# Side-chain swaps in a minibinder against a DUF559 protein

The target was a DUF559 domain-containing protein from Gloeocapsopsis, possibly a single domain of it, and the binder was a helical miniprotein of 86 residues.

Target sequence: MPALSDTYSTNIQHILSDALTSAGIEHIQNHCLDGYHFNFAFPGHKLIVEVDSNKYSGNLYKKAEQKADDQQRDARLNQLGYQVIRYSNQAVKNSTKGVVLSIQRHLLACQAQKTK

Starting binder: SEEERREREALRRRLAGQLEALRRLEARGPDSMEALEARADDIERIFEEVASAEDGLDPEDRELLREARDLMERVLAQYARVLAAQ

Predicted structure:
């Protein structure tokens, strides 16, 4: 039993990673960029994907603080040219193929902007 | 409370309207990247909102979610065909 490495968030990210791999989409999990850790990065593309692991959902104060921290992280990545896209745990679990197709569209859009 | 009921009703109306927009997209058949890109951000936002609403308790919202999920999968299958042609 892989209880030592498994958490709810890790399981969701594993589901998405497996689906991305099956679709032939190269990605890096747990990517460190500018001192922040991100769930997914995509080589050759300035795209970051985060899966929402809202661990402070029962604490409104901590939830508001987390939202502000996310906004600062996103703004910094945007300054570096990155786009940050978030999907909920529920979306990944319940519509995995849809999330992969959404990511593919964003990757194509990133490439189109590079050529212009 | 009355404000919670109004907010829930407004969200439901928005989801129903977006579901209708998805039905029009499916019927038209988005056979080009231009058509898909014109609707993609809205479709993806609606998809995410509907998926997150699975934690809702209202049976009518569950029916909208099921209908939106089924329709979204069909539209995304059309997406896959267009993307594969690139």
């Amino acid at each position: 039993m892989p209880a030592l490495s498994d958490t709810y968030s890790t399981n969701i990210q594993h589901i998405l990673s497996d689906a991305l791999t099956s679709a032939g989409i190269e990605h890096i999990q747990n990517h460190c960029l500018d001192g922040y850790h991100f769930n997914f990065a995509f080589p050759g593309h300035k795209l970051i994907v985060e899966v929402d692991s809202n661990k402070y959902s029962g604490n409104l104060y901590k939830k508001a603080e987390q939202k502000a921290d996310d906004q600062q992280r996103d703004a910094r990545l945007n300054q570096l040219g990155y786009q940050v896209i978030r999907y909920s745990n529920q979306a990944v679990k319940n519509s995995t193929k849809g999330v992969v197709l959404s990511i593919q569209r964003h990757l194509l859009a990133c490439q189109a902007q590079k050529t212009k | 409370s009355e404000e919670e009921r109004r907010e829930r009703e407004a969200l439901r109306r928005r989801l129903a309207g977006q579901l209708e927009a998805l039905r029009r997209l499916e019927a038209r058949g988005p056979d080009s990247m231009e058509a898909l890109e014109a609707r993609a951000d809205d479709i993806e936002r609606i998809f995410e909102e509907v998926a997150s609403a699975e934690d809702g308790l209202d049976p009518e919202d569950r029916e909208l979610l099921r209908e939106a999920r089924d329709l979204m999968e069909r539209v995304l299958a059309q997406y896959a065909r267009v993307l594969a042609a690139q």

The site was largely helical. From the binder's second helix, Ala40 lay against target Arg105, Phe47 against Ser95, Gly98 and Val99, and Ala51 against Ala91, while Glu44 and Glu48 supplied polar bonds. From the third helix, Leu76 covered target Gly98 and Leu101.

Every structure, gain, loss and tie described here was computed rather than measured. Each mutant was compared with the reference, the best design up to that point.

## D55L

D55L was likely a setback. Binder Asp55 sat in a loop with no lasting target contact, and the leucine mutant could not be placed on the target with confidence. No lost bond explained this, although an exposed loop may accommodate a carboxylate better than a hydrocarbon.

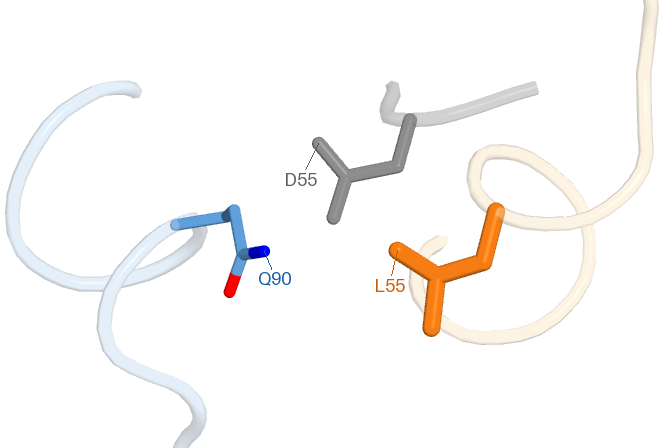
D55L overlaid on the reference pose near target Gln90, with the old side chain gray, the new one orange and target residues blue. The close-ups each come from a single predicted structure, whose polar contacts are dashed; only those that persist from model to model count as bonds in the text.

## E48T+Y79M

E48T+Y79M in the binder was predicted to weaken binding greatly. Glu48, on helix 2, had hydrogen-bonded to target Ser88, whereas Tyr79, on helix 3, had no regular partner. The mutant gave no reliable complex. Threonine may have been too short to reach Ser88, but the effects of the two swaps could not be separated.

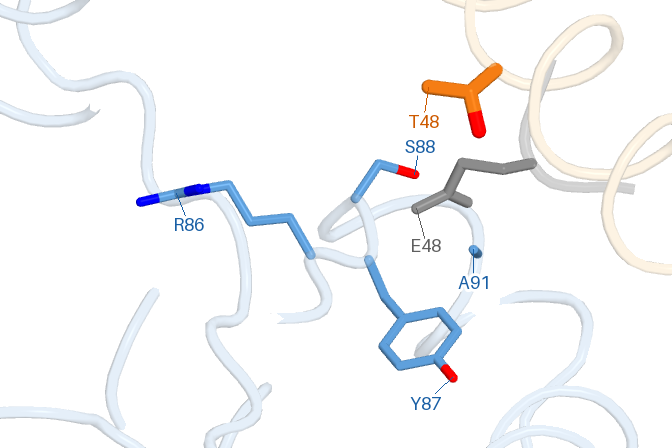
E48T overlaid on the reference pose beside target Arg86, Tyr87, Ser88 and Ala91.

## E44K

If tested, E44K should come out far behind the reference. From helix 2, binder Glu44 had hydrogen-bonded to target Ser102 and His106 and formed a salt bridge with Arg105. With lysine, the binding geometry became uncertain, plausibly because a positive charge now faced the arginine.

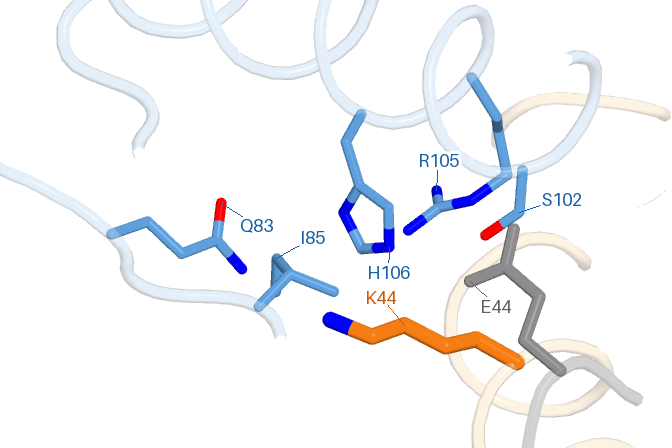
E44K superposed on the reference pose near target Ser102, Arg105 and His106.

## E44A

E44A was likely a major setback. Alanine gave up the glutamate's bonds to target Ser102, Arg105 and His106, and no dependable arrangement emerged. Since this swap added no positive charge, repulsion could not explain it; a methyl group probably offered too little in place of those bonds.

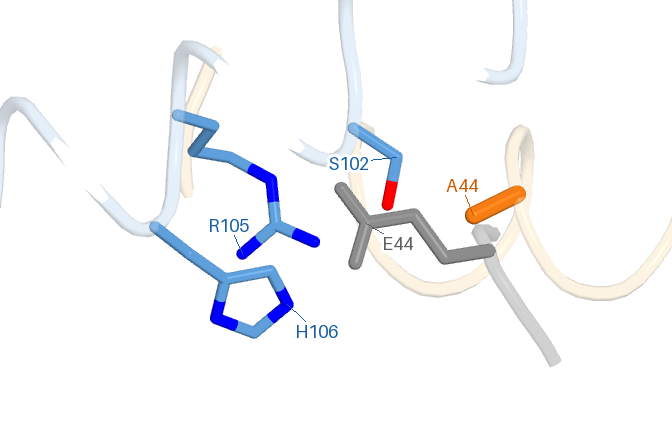
E44A with target Ser102, Arg105 and His106.

## R69Y

On the binder's third helix, R69Y was predicted to weaken binding. Arg69 had only grazed target Asn94 and Ser95, yet the tyrosine mutant lacked a well-defined position on the target. Such faint contacts explained little, though a rigid ring may fit this polar spot less well than a flexible chain.

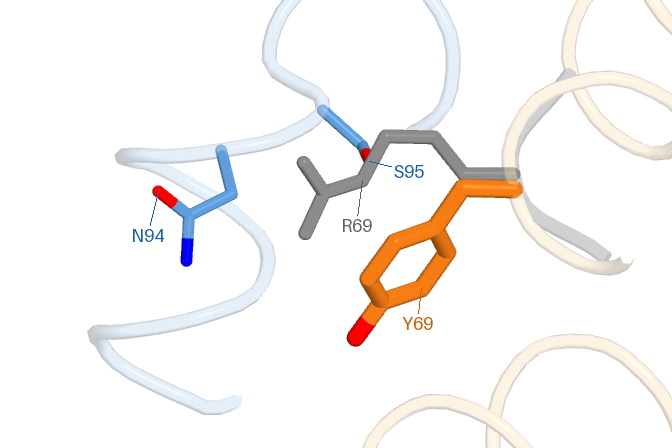
R69Y laid over the reference pose beside target Asn94 and Ser95.

## E54F

Put to the test, E54F should finish far ahead of the reference. Glu54, in a binder loop, had merely brushed target Gln90, whereas Phe54 rested against Asn94, and the binder shifted. Binder Asp55 gained a salt bridge to target Lys93 and a hydrogen bond to Asn94, and binder Tyr79 met target Leu101. Binder Glu44 lost its bond to target His106.

The benefit may have come from this reseating as much as from the ring's broad packing surface. E54F was carried forward as the new reference.

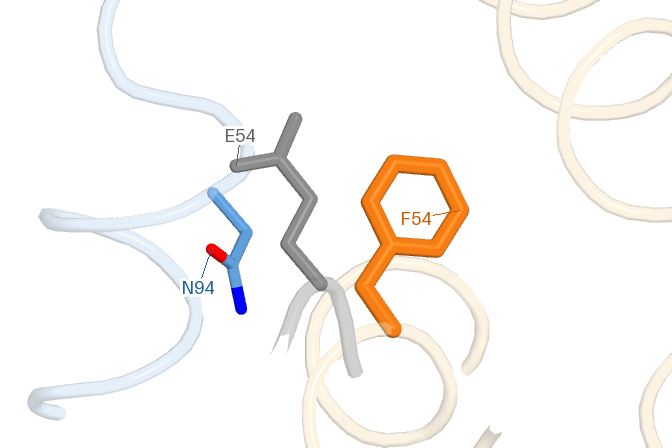
E54F beside target Asn94, with the old binder laid onto the new pose.

## E44Q

E44Q was probably a severe setback. Binder Glu44 still had its hydrogen bond to target Ser102 and its salt bridge to Arg105, and the glutamine mutant yielded no trustworthy complex. Glutamine keeps the shape but drops the charge, which suggested that a neutral polar group was a poor substitute in this pose.

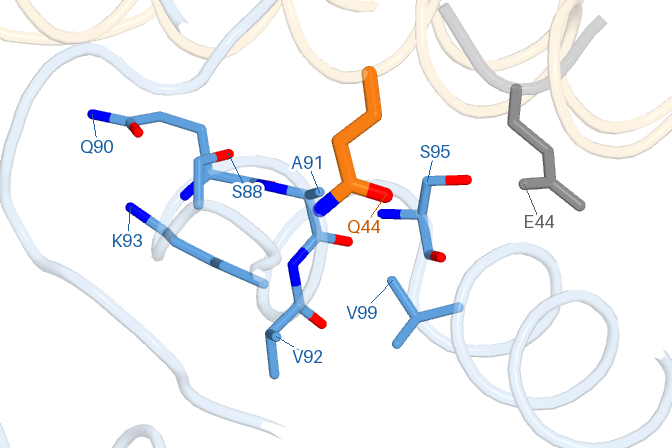
E44Q overlaid on the reference pose, with target residues including Ser88, Ala91, Ser95 and Val99.

## L36R

On the binder's second helix, L36R was expected to weaken binding sharply. Leu36 had made no persistent target contact, and the arginine mutant could not be confidently positioned. The contacts left this unexplained; disturbed packing within the binder and repulsion from target Arg105 were both possible.

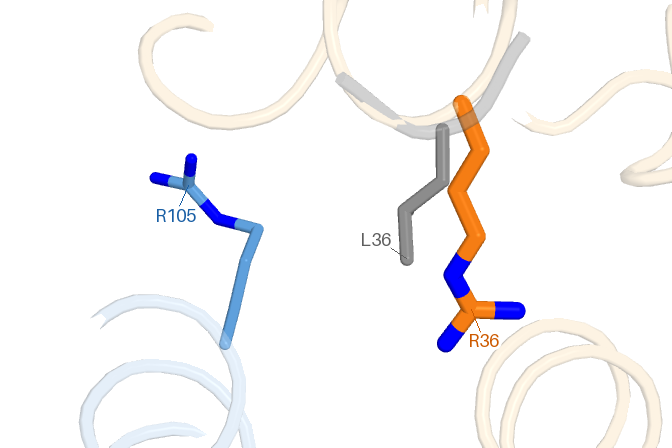
L36R superposed on the reference pose near target Arg105.

## A40W

If tested, A40W should fall behind the reference. On binder helix 2, Ala40 had touched only target Arg105, while tryptophan also reached Leu101 and Ser102, and binder Leu76 picked up target Lys97. However, binder Asp41 and Glu44 lost their salt bridges to Arg105, and Glu44 no longer packed against Ser102. The bulky indole apparently disrupted charge pairs worth more than the surface it added.

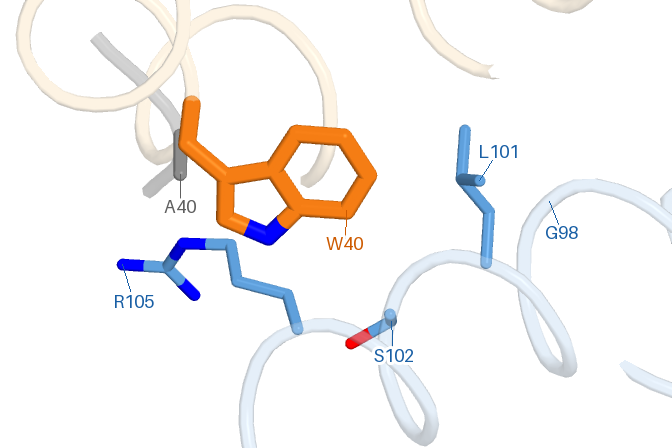
A40W among target Gly98, Leu101, Ser102 and Arg105.

## L83E

L83E was likely a large step backward. Binder Leu83, late in helix 3, had leaned on target Leu101 and Arg105, and with glutamate the complex became ill-defined. Although the arginine offered an opposite charge, the position seemed to need nonpolar packing, and a carboxylate is costly to bury against leucine.

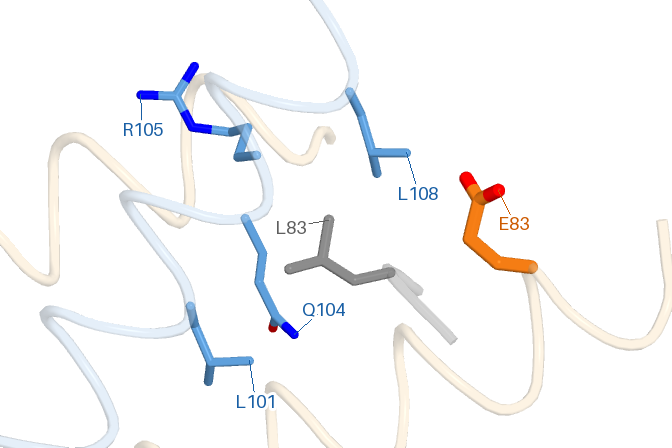
L83E laid over the reference pose with target Leu101, Gln104, Arg105 and Leu108.

## A40E+D55I

A40E+D55I, in the binder's second helix and the following loop, was predicted to weaken binding substantially. Ala40 had packed against target Arg105, and Asp55 had bonded to Lys93 and Asn94. No reliable placement was found for the mutant. Isoleucine could not reproduce those polar bonds, and Glu40 may have crowded the binder's neighbouring acids, but neither swap was isolated.

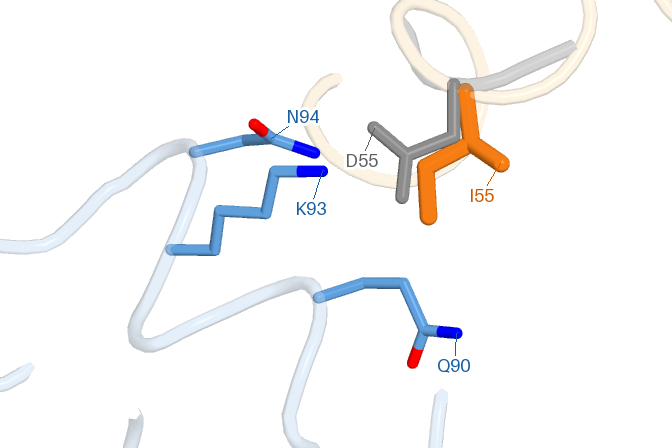
D55I overlaid on the reference pose near target Gln90, Lys93 and Asn94.

## M72F

If tested, M72F should come out about level with the reference. On binder helix 3, Met72 had skimmed target Asn94 and Ser95. Phenylalanine settled against Ser95, but binder Leu76 lost contact with target Gly98. The changes may have cancelled, and methionine was retained.

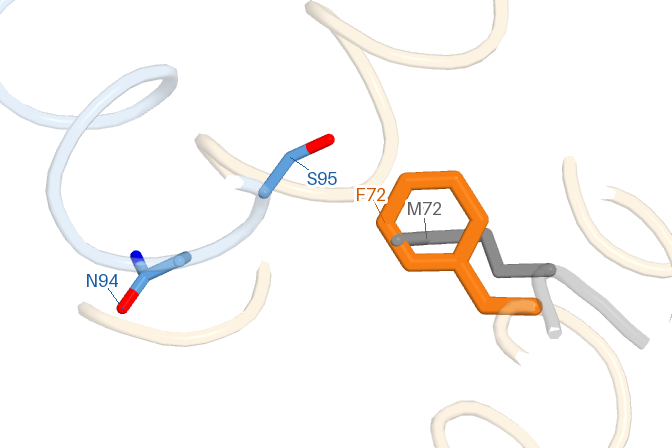
M72F beside target Asn94 and Ser95.

## R69E+L76I

R69E+L76I was likely an improvement. Both swaps lay on binder helix 3. Arg69 had lacked a steady partner, whereas Glu69 hydrogen-bonded to target Ser95 and the Gly98 backbone and packed along Lys97, Gly98 and Leu101. Leu76 had covered target Gly98 and Leu101; Ile76 covered Leu101 and Arg105.

The binder moved again. Its Leu57, Leu65 and Met72 met target Asn94, Ser95 and Leu101, respectively, while its Phe54 and Asp55 gave up their earlier contacts. An acid may suit the surroundings of target Lys97 better than an arginine, but the credit belonged to the pair. Both swaps joined E54F in the reference.

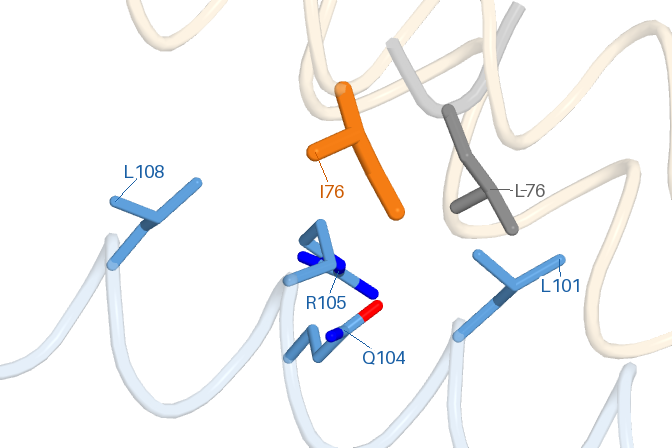
L76I with target Leu101, Gln104, Arg105 and Leu108, the old binder laid onto the new pose.

## A40L

On the binder's second helix, A40L was predicted to strengthen binding. Leucine packed against target Arg105, as alanine had. Binder Phe47 gained contact with target Ser95 and binder Glu48 bonded to the Ser88 backbone, while binder Tyr79 left target Ala109. Leucine may have covered the arginine's hydrocarbon stem without the disruption seen with tryptophan, although that mutant belonged to an earlier pose. A40L was carried forward.

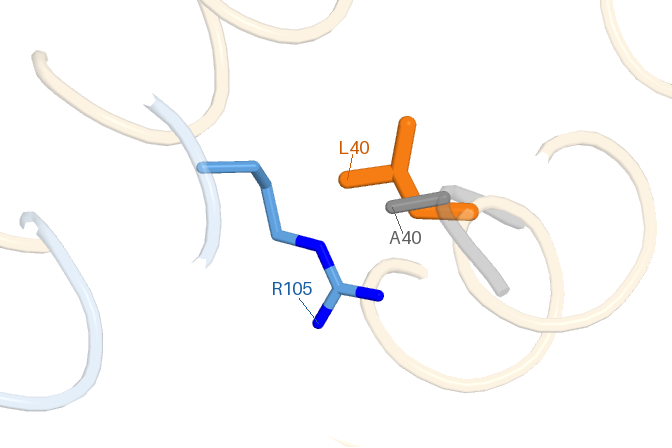
A40L beside target Arg105.

## D70A

In a test, D70A should roughly match the reference. Binder Asp70, on helix 3, had formed a salt bridge with target Lys97, and alanine made no lasting contact. The bridge may have been redundant, since binder Glu73 also paired with that lysine. The reference kept Asp70.

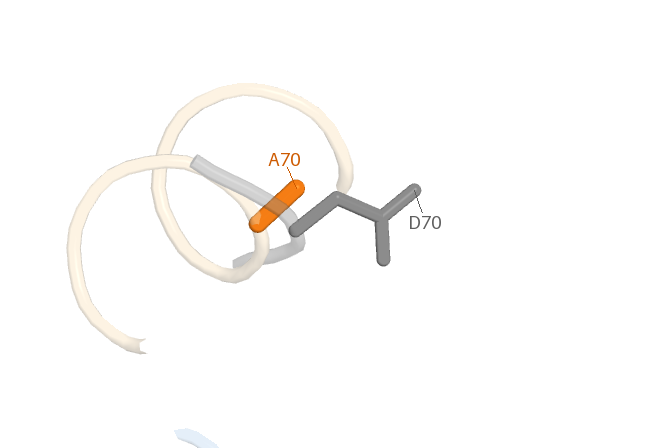
D70A with the old binder laid onto the new pose and no target residue near enough to draw.

## E44I

E44I was likely a wash. Binder Glu44 had bonded to target Ser102, His106 and Arg105; isoleucine simply packed against Ser102 and Arg105. Binder Met72 gained target Gly98, while binder Glu48 lost its hydrogen bonds to Ser88.

A branched hydrocarbon may have repaid the lost bonds through packing in a way that lysine, alanine and glutamine could not. Those swaps were made in earlier references, however, so the remodelled interface might instead have depended less on this position. Glu44 stayed.

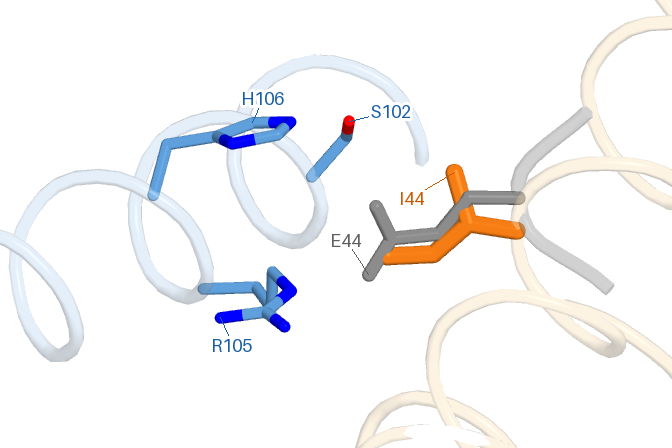
E44I with target Ser102, Arg105 and His106.

## E69Q

On the binder's third helix, E69Q was predicted to leave binding much as it was. Glutamine preserved the hydrogen bond to target Ser95 and the packing against Lys97. It also touched Gly98 and bonded to its backbone, and binder Met72 reached the same glycine. Hydrogen bonding and shape thus seemed to matter more here than negative charge. The swap was not adopted.

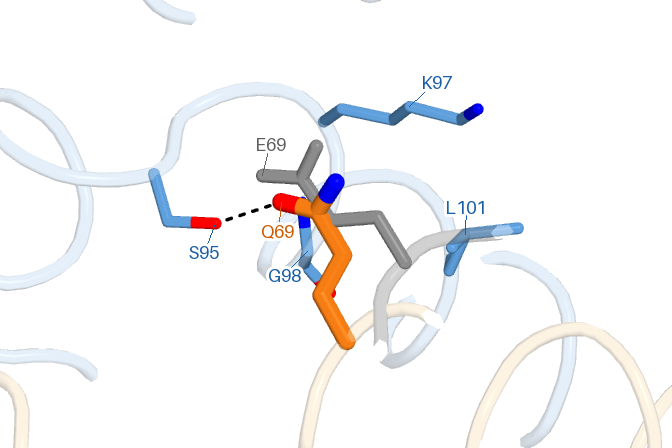
E69Q among target Ser95, Lys97, Gly98 and Leu101.

## D31N+P59E

If tested, D31N+P59E should run about even with the reference. Binder position 31 lay in a loop and position 59 at the start of helix 3, and neither engaged the target before or after. That probably explained the tolerance, and the reference stood.

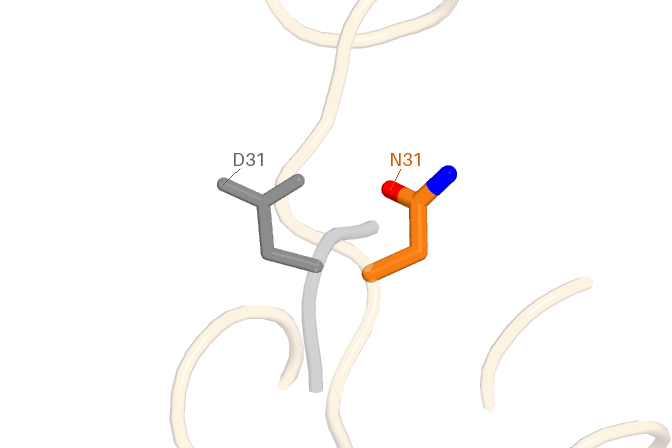
D31N, with no target residue close enough to be shown.

## E73L

E73L likely made little difference. On binder helix 3, Glu73 had paired with target Lys97 and lain against Leu101. Leucine kept the packing and lost the salt bridge. Binder Asp70 may have sufficed for the lysine, or better nonpolar contact may have offset the loss. Glu73 was retained.

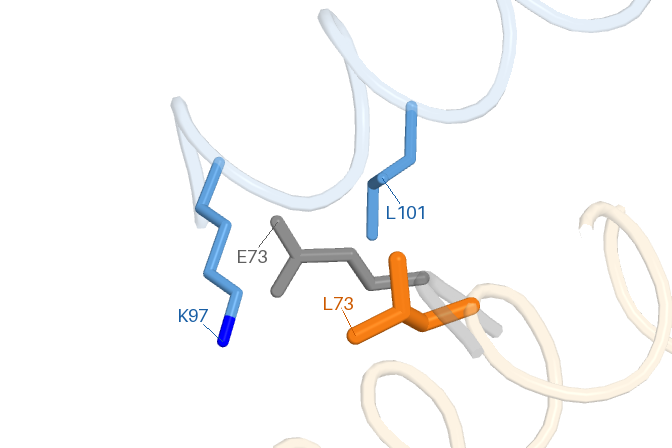
E73L beside target Lys97 and Leu101.

## The resulting design

The best design was A40L+E54F+R69E+I76 in composition, the last position arising from L76I. It was predicted to be far better than the starting binder, and its interface was modelled with confidence.

Final binder: SEEERREREALRRRLAGQLEALRRLEARGPDSMEALEARLDDIERIFEEVASAFDGLDPEDRELLREAEDLMERVIAQYARVLAAQ

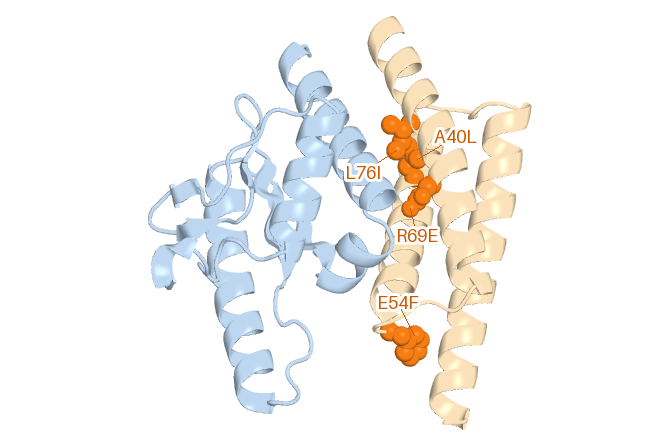
The whole final complex, with the target pale blue, the binder pale orange and side chains that differ from the start as orange spheres.

## What the target wants from a binder

The predictions favored a binder that surrounded target Arg105 with both charge and hydrocarbon. Binder Asp41 and Glu44 supplied salt bridges, while Leu40 and Ile76 supplied packing. Position 40 did best with a medium aliphatic side chain. Glutamate was the dependable choice at 44, matched only by isoleucine in the final background. Farther along helix 2, Phe47 covered target Ser95 and Gly98, Glu48 bonded to Ser88, and the small Ala51 fitted against Ala91.

Along helix 3, the favored design set Met72, Ile76, Tyr79 and Leu83 against the nonpolar strip of target Leu101, Leu108 and Ala112. Binder position 69 suited glutamate or glutamine, either of which bonded to target Ser95. The acids at 70 and 73, facing target Lys97, were each dispensable, though never removed together. In the binder loop, phenylalanine at 54 brought a large predicted gain, even though Leu57 later took over its packing against target Asn94.

In the backgrounds tried, the predictions disfavored lysine, alanine or glutamine at binder position 44, tryptophan at 40, tyrosine at 69, leucine at 55, and charged replacements for Leu36 or Leu83. Added contact was not enough in itself, least of all when it came at the expense of the interactions around target Arg105.